Designing a minibinder against the aryl-sulfate sulfotransferase of Undibacter mobilis

Target sequence, possibly a single domain of the enzyme: MNSAITKRSVLINGHKTSISLEDMFWHALKDIAAVQRVSATALLVQINQTRGATNLSSAVRQFVMAYYINLVSDLRKSLTPGARAA

Starting binder, 91 residues: SKERARIRKKISELTSALIAIHDSEKVEELEKKFWKAVEKLSDEEALKYMEKWLKLIMAFVMAPPEEKEEAEEAIEKLVEEIEEEAKKAAN

This is the structural model for those sequences.
């Protein structure tokens, strides 16, 4: 098992908040931020604003997974003329 | 094809991490079978199954304890389906 979880301190709205996240999820978050041309911190602020009661680490995992679900859906549609999202 | 390989690798890393957190030996074995079968499919079919896979892994991760077995069964059913498709593609 090579899924290392790293505890990281991030600054959100002037407060240091702790996030425990697998390195591959952290790197995926940075990749998404780069694609969207924002900083990883800006993306975390956005995720934090919408997470409600969900802890920040779980909210980040859900955000990353939703991003890749949409990416795969878009790629599939580009290969299948006339296909529509349900 | 390089873009597909990069996306596939990233998705595999993310789903393996989620499965490991939930300590499901059954789903770990199903993931190995899934990726082996995906390698044998056309790009179009592979993307179709990858989308279903991601959605089912998310459902498994988010399922409450009393629904975990049902979520695992859905994953198993998908893997059986893709393995049959991979067998057809090999012929």
């Amino acid at each position: 098992m090579n899924s290392a979880i790293t505890k990281r301190s991030v600054l959100i709205n002037g407060h240091k908040t702790s996030i425990s996240l697998e390195d591959m999820f952290w790197h995926a978050l940075k990749d998404i931020a780069a694609v969207q041309r924002v900083s990883a911190t800006a993306l975390l602020v956005q995720i934090n604003q919408t997470r409600g009661a969900t802890n920040l680490s779980s909210a980040v995992r859900q955000f990353v997974m939703a991003y890749y679900i949409n990416l795969v859906s878009d790629l599939r549609k580009s290969l299948t003329p006339g296909a529509r999202a349900a | 094809s390089k873009e597909r390989a990069r996306i596939r690798k990233k998705i595999s890393e993310l789903t393996s991490a989620l499965i490991a957190i939930h300590d499901s030996e059954k789903v770990e074995e199903l993931e190995k079978k899934f990726w082996k079968a995906v390698e044998k499919l056309s790009d179009e079919e592979a993307l179709k199954y990858m989308e279903k896979w991601l959605k089912l892994i998310m459902a498994f991760v988010m399922a409450p304890p009393e629904e975990k077995e049902e979520a695992e069964e859905a994953i198993e059913k998908l893997v059986e389906e893709i393995e049959e498709e991979a067998k057809k593609a090999a012929n």

The site is mostly helical. The binder's first helix lies against target residues including Glu22, Met24, Phe25, Asp31 and Tyr68, while its third follows the target from Gln62 to Arg76. All structures and outcomes here are computed predictions, with no binding measurements behind them. Each design alters the parent sequence, meaning the best so far, and is compared with it.

1. Binder Glu13, in the first helix, only grazes target Met24. After changing Glu13 to Tyr, is the binder predicted to attach better? No, about as before, so the parent stays. The ring rests on Met24, and binder Leu18 reaches target Arg61, but neither contact brings a clear gain.

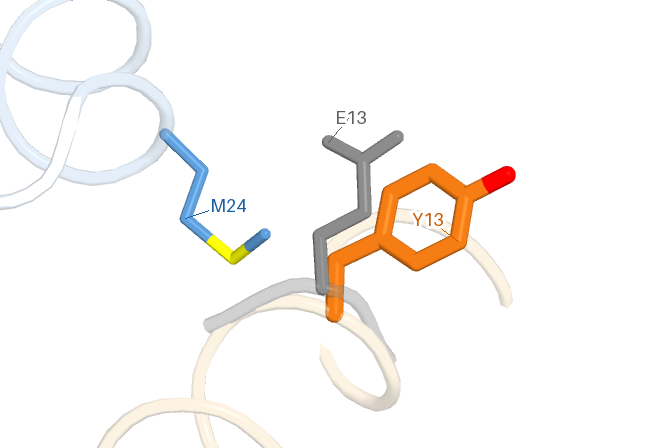
Glu13 to Tyr beside target Met24, with the old side chain gray, the new one orange and target residues blue. Only one of the repeated predictions is pictured each time, with dashes for its possible hydrogen bonds; the discussion ignores those that don't recur across predictions.

2. Binder Met58, in the third helix, lies against target Gln62 and Met65. Does Met58 to Phe reduce the modelled hold? Yes, and the replacement is dropped. Phenylalanine keeps both partners, but binder Met50 loses target Val72. A rigid ring may fit less easily than a flexible chain.

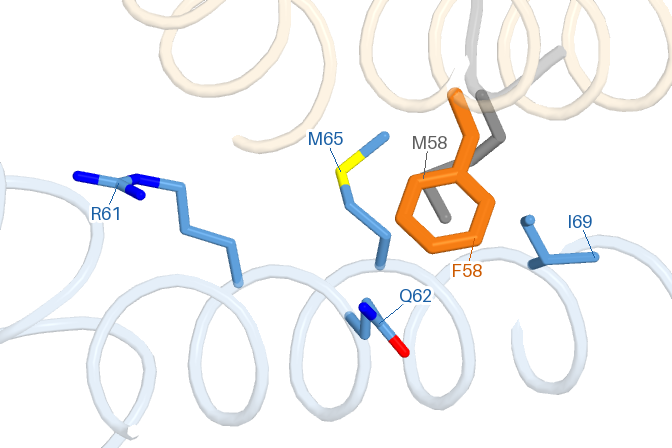
Met58 to Phe with target Arg61, Gln62, Met65 and Ile69.

3. Binder Ile7, early in the first helix, touches target Leu71. Is there any binding benefit from Ile7 to Leu? Yes, a predicted benefit, and Leu7 enters the parent sequence. The side chain now meets target Tyr68 instead. Branching farther from the backbone probably helps it reach that ring, and also suits a helix.

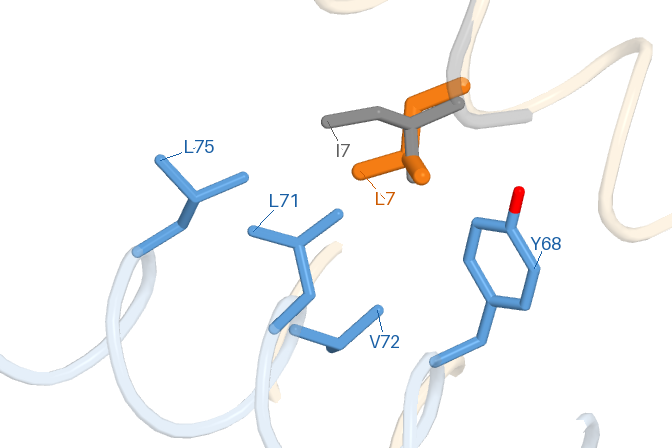
Ile7 to Leu with target Tyr68, Leu71, Val72 and Leu75.

4. Binder Glu13 now brushes target Asn2 and Met24. Does Glu13 to Gln undermine what the parent does well? No, it keeps pace in the prediction, and the parent stands. Glutamine still skims Met24, while binder Arg4 loses target Leu79. The charge at this peripheral position seems to matter little.

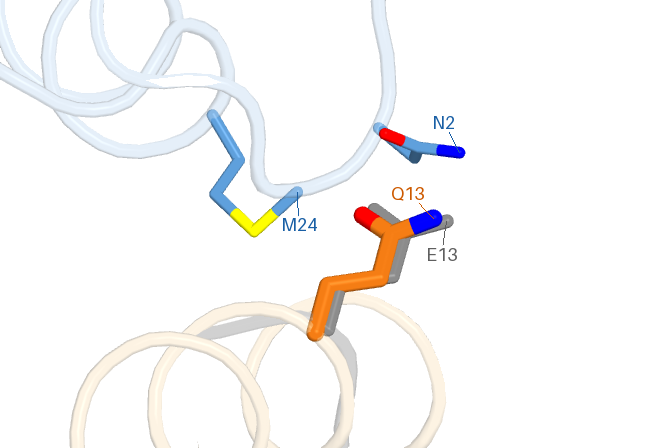
Glu13 to Gln near target Asn2 and Met24.

5. Binder Leu14, in the first helix, nestles among target Met24, Phe25, Val64 and Tyr68. How does Leu14 to Arg compare with the parent in predicted affinity? It falls short and is discarded. Arginine hydrogen-bonds to the Met24 backbone and trades Val64 for Met65, while binder Lys10 loses its salt bridge to target Asp31. Burying a charge in this oily pocket probably costs more than the hydrogen bond returns.

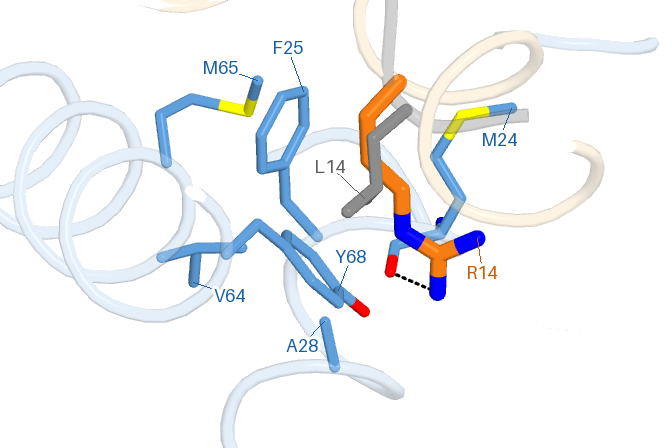
Leu14 to Arg among target Met24, Phe25, Ala28, Val64, Met65 and Tyr68.

6. Binder Glu44, in the third helix, hydrogen-bonds to target Thr80. How is Glu44 to Arg expected to fare? About equally, leaving the parent unchanged. Arginine gives up that bond and leans on target Leu79, which binder Leu47 no longer touches. This edge of the site appears to tolerate either charge.

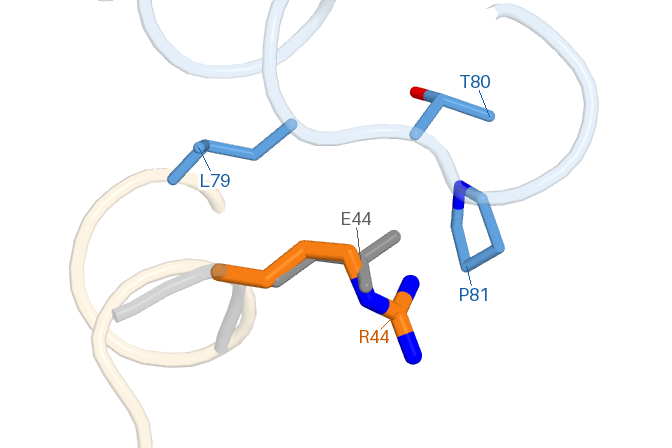
Glu44 to Arg near target Leu79, Thr80 and Pro81.

7. Binder Leu47, in the third helix, contacts target Val72, Leu75, Arg76 and Leu79. After changing Leu47 to Glu, is the binder predicted to attach better? No, far less well, so leucine stays. Glutamate retains only Leu75 and Arg76, without forming a salt bridge. Its carboxylate is probably a poor match for this largely nonpolar patch.

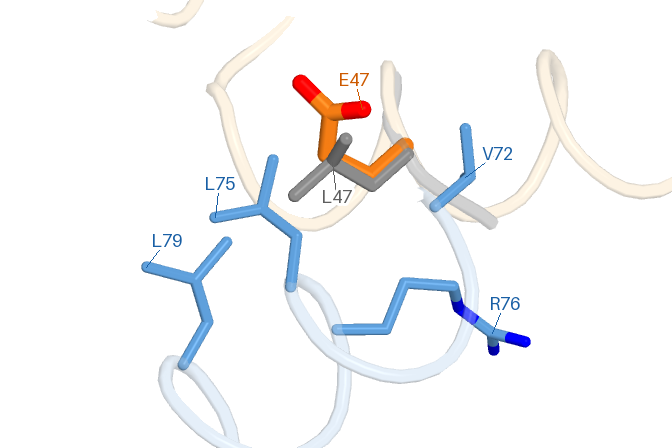
Leu47 to Glu with target Val72, Leu75, Arg76 and Leu79.

8. Binder Glu51, in the third helix, touches target Ser73 and forms a salt bridge with Arg76. Does Glu51 to Gln reduce the modelled hold? Yes, and it is not kept. Glutamine touches Val72 and Ser73 and hydrogen-bonds to Arg76. Since its shape is so similar, the missing charge is the likely cause.

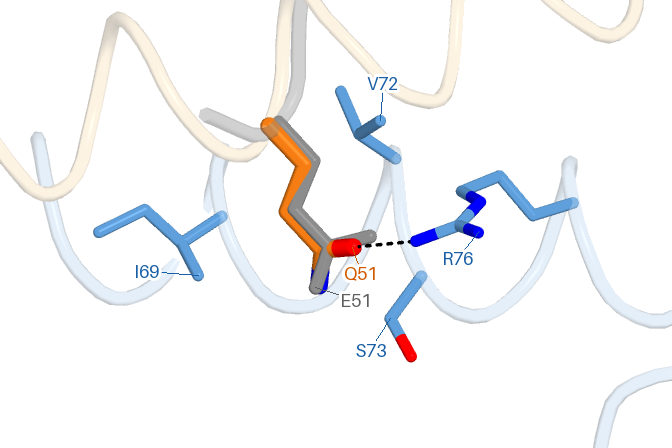
Glu51 to Gln with target Ile69, Val72, Ser73 and Arg76.

9. Binder Leu14 still sits among target Met24, Phe25, Val64 and Tyr68. Is there any binding benefit from Leu14 to Met? None; it is a predicted liability and is dropped. Methionine keeps those partners and adds Met65, so the contacts do not explain the decline. The pocket may prefer leucine's compact, branched shape.

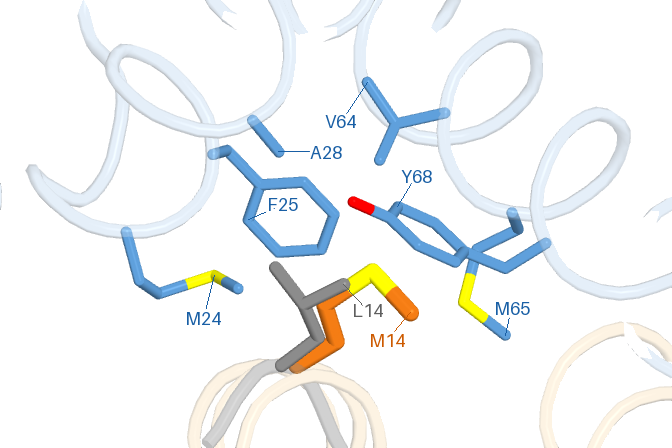
Leu14 to Met among target Met24, Phe25, Ala28, Val64, Met65 and Tyr68.

10. In the binder's first helix, Glu13 brushes target Asn2 and Met24, and Ala17 touches Glu22. Do Glu13 to Ala and Ala17 to Phe together undermine the parent's binding? Yes, in the prediction, and neither is kept. Ala13 hardly reaches Met24, while Phe17 spreads across target Ser3, Glu22, Met24 and Phe25. The ring may crowd the site, but this design cannot separate the replacements.

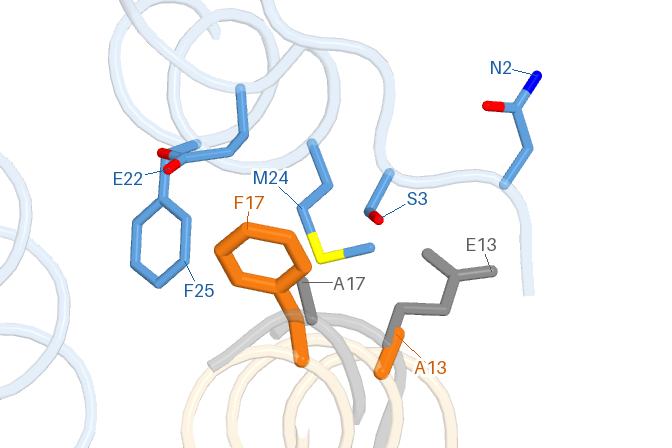
Glu13 to Ala and Ala17 to Phe with target Asn2, Ser3, Glu22, Met24 and Phe25.

11. Binder Ile21, late in the first helix, rests against target Glu22. How does Ile21 to Arg compare in predicted affinity? It outperforms the parent and is carried forward. Arginine forms a salt bridge with Glu22 and lies along target Arg61. Pairing with the acid apparently outweighs the nearby like charge.

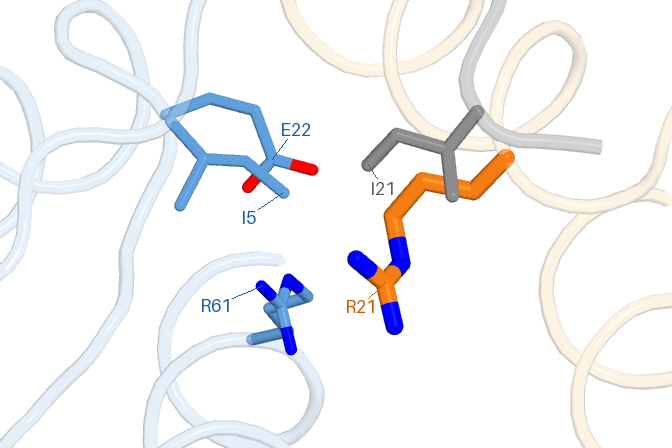
Ile21 to Arg with target Ile5, Glu22 and Arg61.

12. In the binder's first helix, Arg6 has no lasting target contact, while Lys10 touches target Tyr68 and pairs with Asp31. How are Arg6 to Pro and Lys10 to Arg expected to fare together? Better, and both join the parent sequence. Pro6 also lacks a steady partner. Arg10 keeps lysine's contacts, reaches Ala28 and hydrogen-bonds to Tyr68. Its broad guanidinium group could explain the gain, though neither replacement is tested alone.

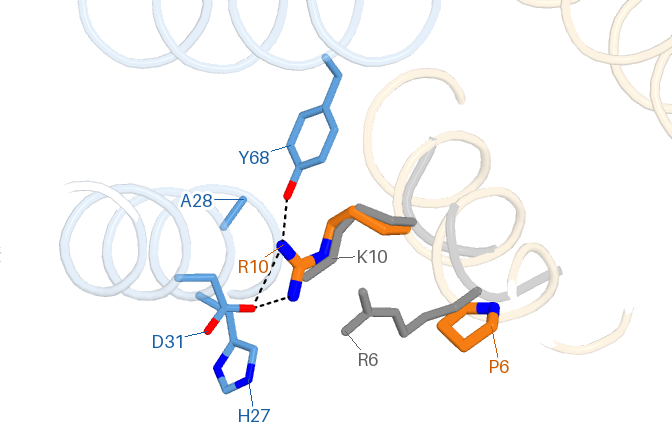
Arg6 to Pro and Lys10 to Arg with target His27, Ala28, Asp31 and Tyr68.

13. Binder Arg10 engages target Ala28, Asp31 and Tyr68, and binder Leu47 meets Leu75, Arg76 and Leu79. After changing Arg10 to Tyr and Leu47 to Phe, is the binder predicted to attach better? No, far less well, and both are discarded. Tyr10 reaches Met24 but exchanges the Asp31 salt bridge for a hydrogen bond and no longer hydrogen-bonds to Tyr68. Phe47 adds Val72. Lost charge, extra bulk or both could be responsible.

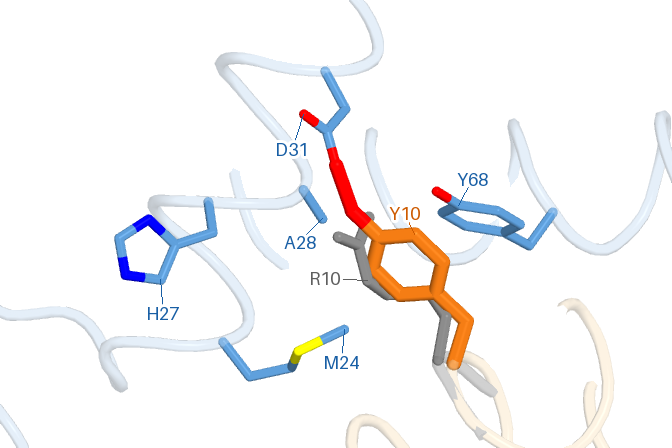
Arg10 to Tyr with target Met24, His27, Ala28, Asp31 and Tyr68.

14. Binder Leu54, in the third helix, sits against target Ile69 and Val72. Does Leu54 to Val reduce the modelled hold? Yes, so leucine remains. Valine touches Met65 and Ile69 but misses Val72, and binder Glu51 loses a hydrogen bond to target Ser73. The shorter side chain probably loosens the fit along this helix.

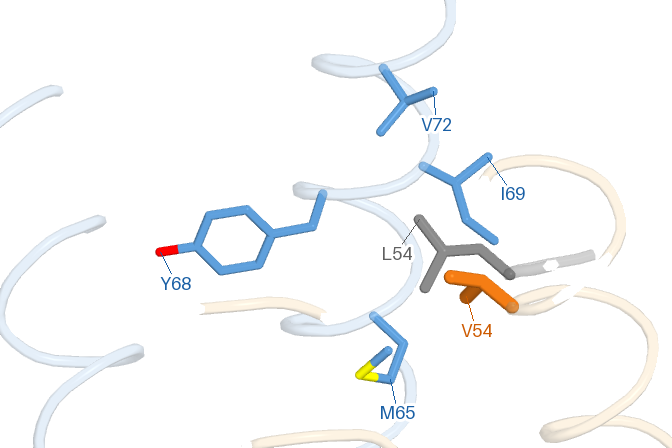
Leu54 to Val with target Met65, Tyr68, Ile69 and Val72.

15. Binder Ala17 now touches target Glu22 and Met24. Is there any binding benefit from Ala17 to Tyr? None; it is a large predicted liability and is not kept. Tyrosine retains both partners and adds Phe25, which leaves the loss unexplained by contacts. There may be too little room for a ring.

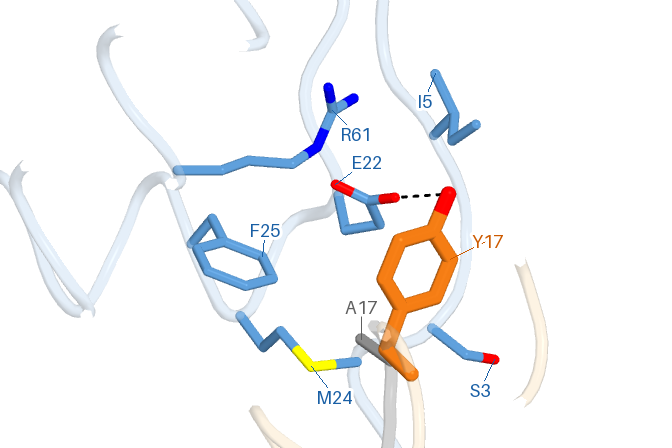
Ala17 to Tyr with target Ser3, Ile5, Glu22, Met24, Phe25 and Arg61.

16. Binder Leu47 lies against target Leu75, Arg76 and Leu79. Does Leu47 to Val undermine the parent's binding? No, it keeps pace in the prediction, and the parent stands. Valine preserves the same partners, although binder Ile11 and Met50 lose target Tyr68 and Val72, respectively. A smaller side chain seems sufficient here if it is nonpolar.

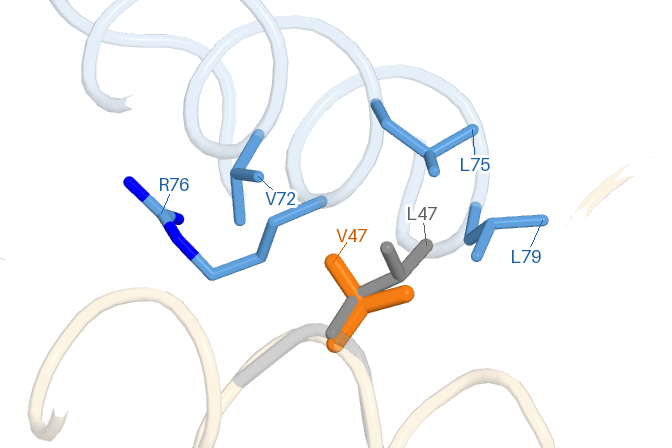
Leu47 to Val with target Val72, Leu75, Arg76 and Leu79.

17. Binder Ala17 remains beside target Glu22 and Met24. How does Ala17 to Phe, on its own, compare in predicted affinity? It falls far short and is dropped. The ring gains no partner, while binder Arg21 loses contact with target Arg61 and binder Met50 with Val72. As with tyrosine, bulk is the likely problem.

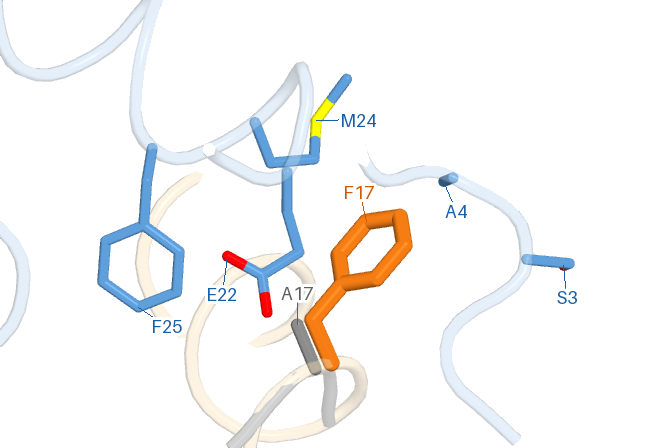
Ala17 to Phe with target Ser3, Ala4, Glu22, Met24 and Phe25.

The best overall is design 12, which carries Arg6 to Pro, Ile7 to Leu, Lys10 to Arg and Ile21 to Arg. It is predicted to bind far better than the starting binder, with a confidently modelled interface.

Final sequence: SKERAPLRKRISELTSALIARHDSEKVEELEKKFWKAVEKLSDEEALKYMEKWLKLIMAFVMAPPEEKEEAEEAIEKLVEEIEEEAKKAAN

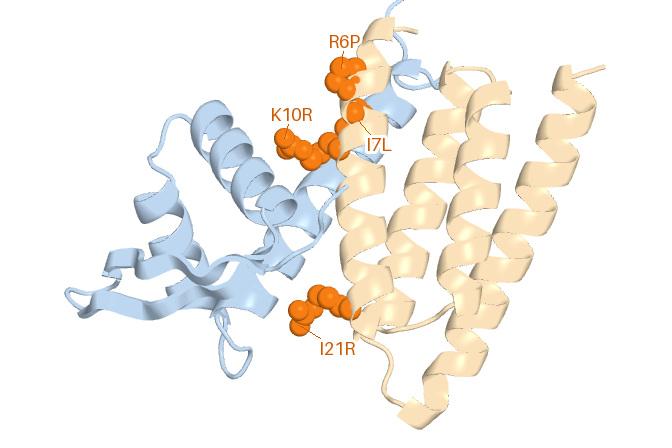
The final complex, with the target pale blue, the binder pale orange and side chains that differ from the start as orange spheres.

Against this target, the predictions favor a nonpolar core flanked by matched charges. In the binder's first helix, they favor Leu7 against target Tyr68, Leu14 in the pocket around Met24, Phe25 and Val64, and a small residue at 17. In the third, they favor leucine or valine at 47 beside target Leu75 and Leu79, Leu54 against Ile69 and Val72, and flexible Met58 against Gln62 and Met65.

Around this core, binder Arg21 pairs with target Glu22, binder Glu51 with target Arg76, and binder Arg10, adopted together with Pro6, with target Asp31. Binder positions 13 and 44 appear tolerant. The predictions argue against arginine or methionine at 14, glutamate at 47, rings at 17 or 58, shortening Leu54 and neutralizing Glu51. Touching more of the target does not by itself improve predicted binding.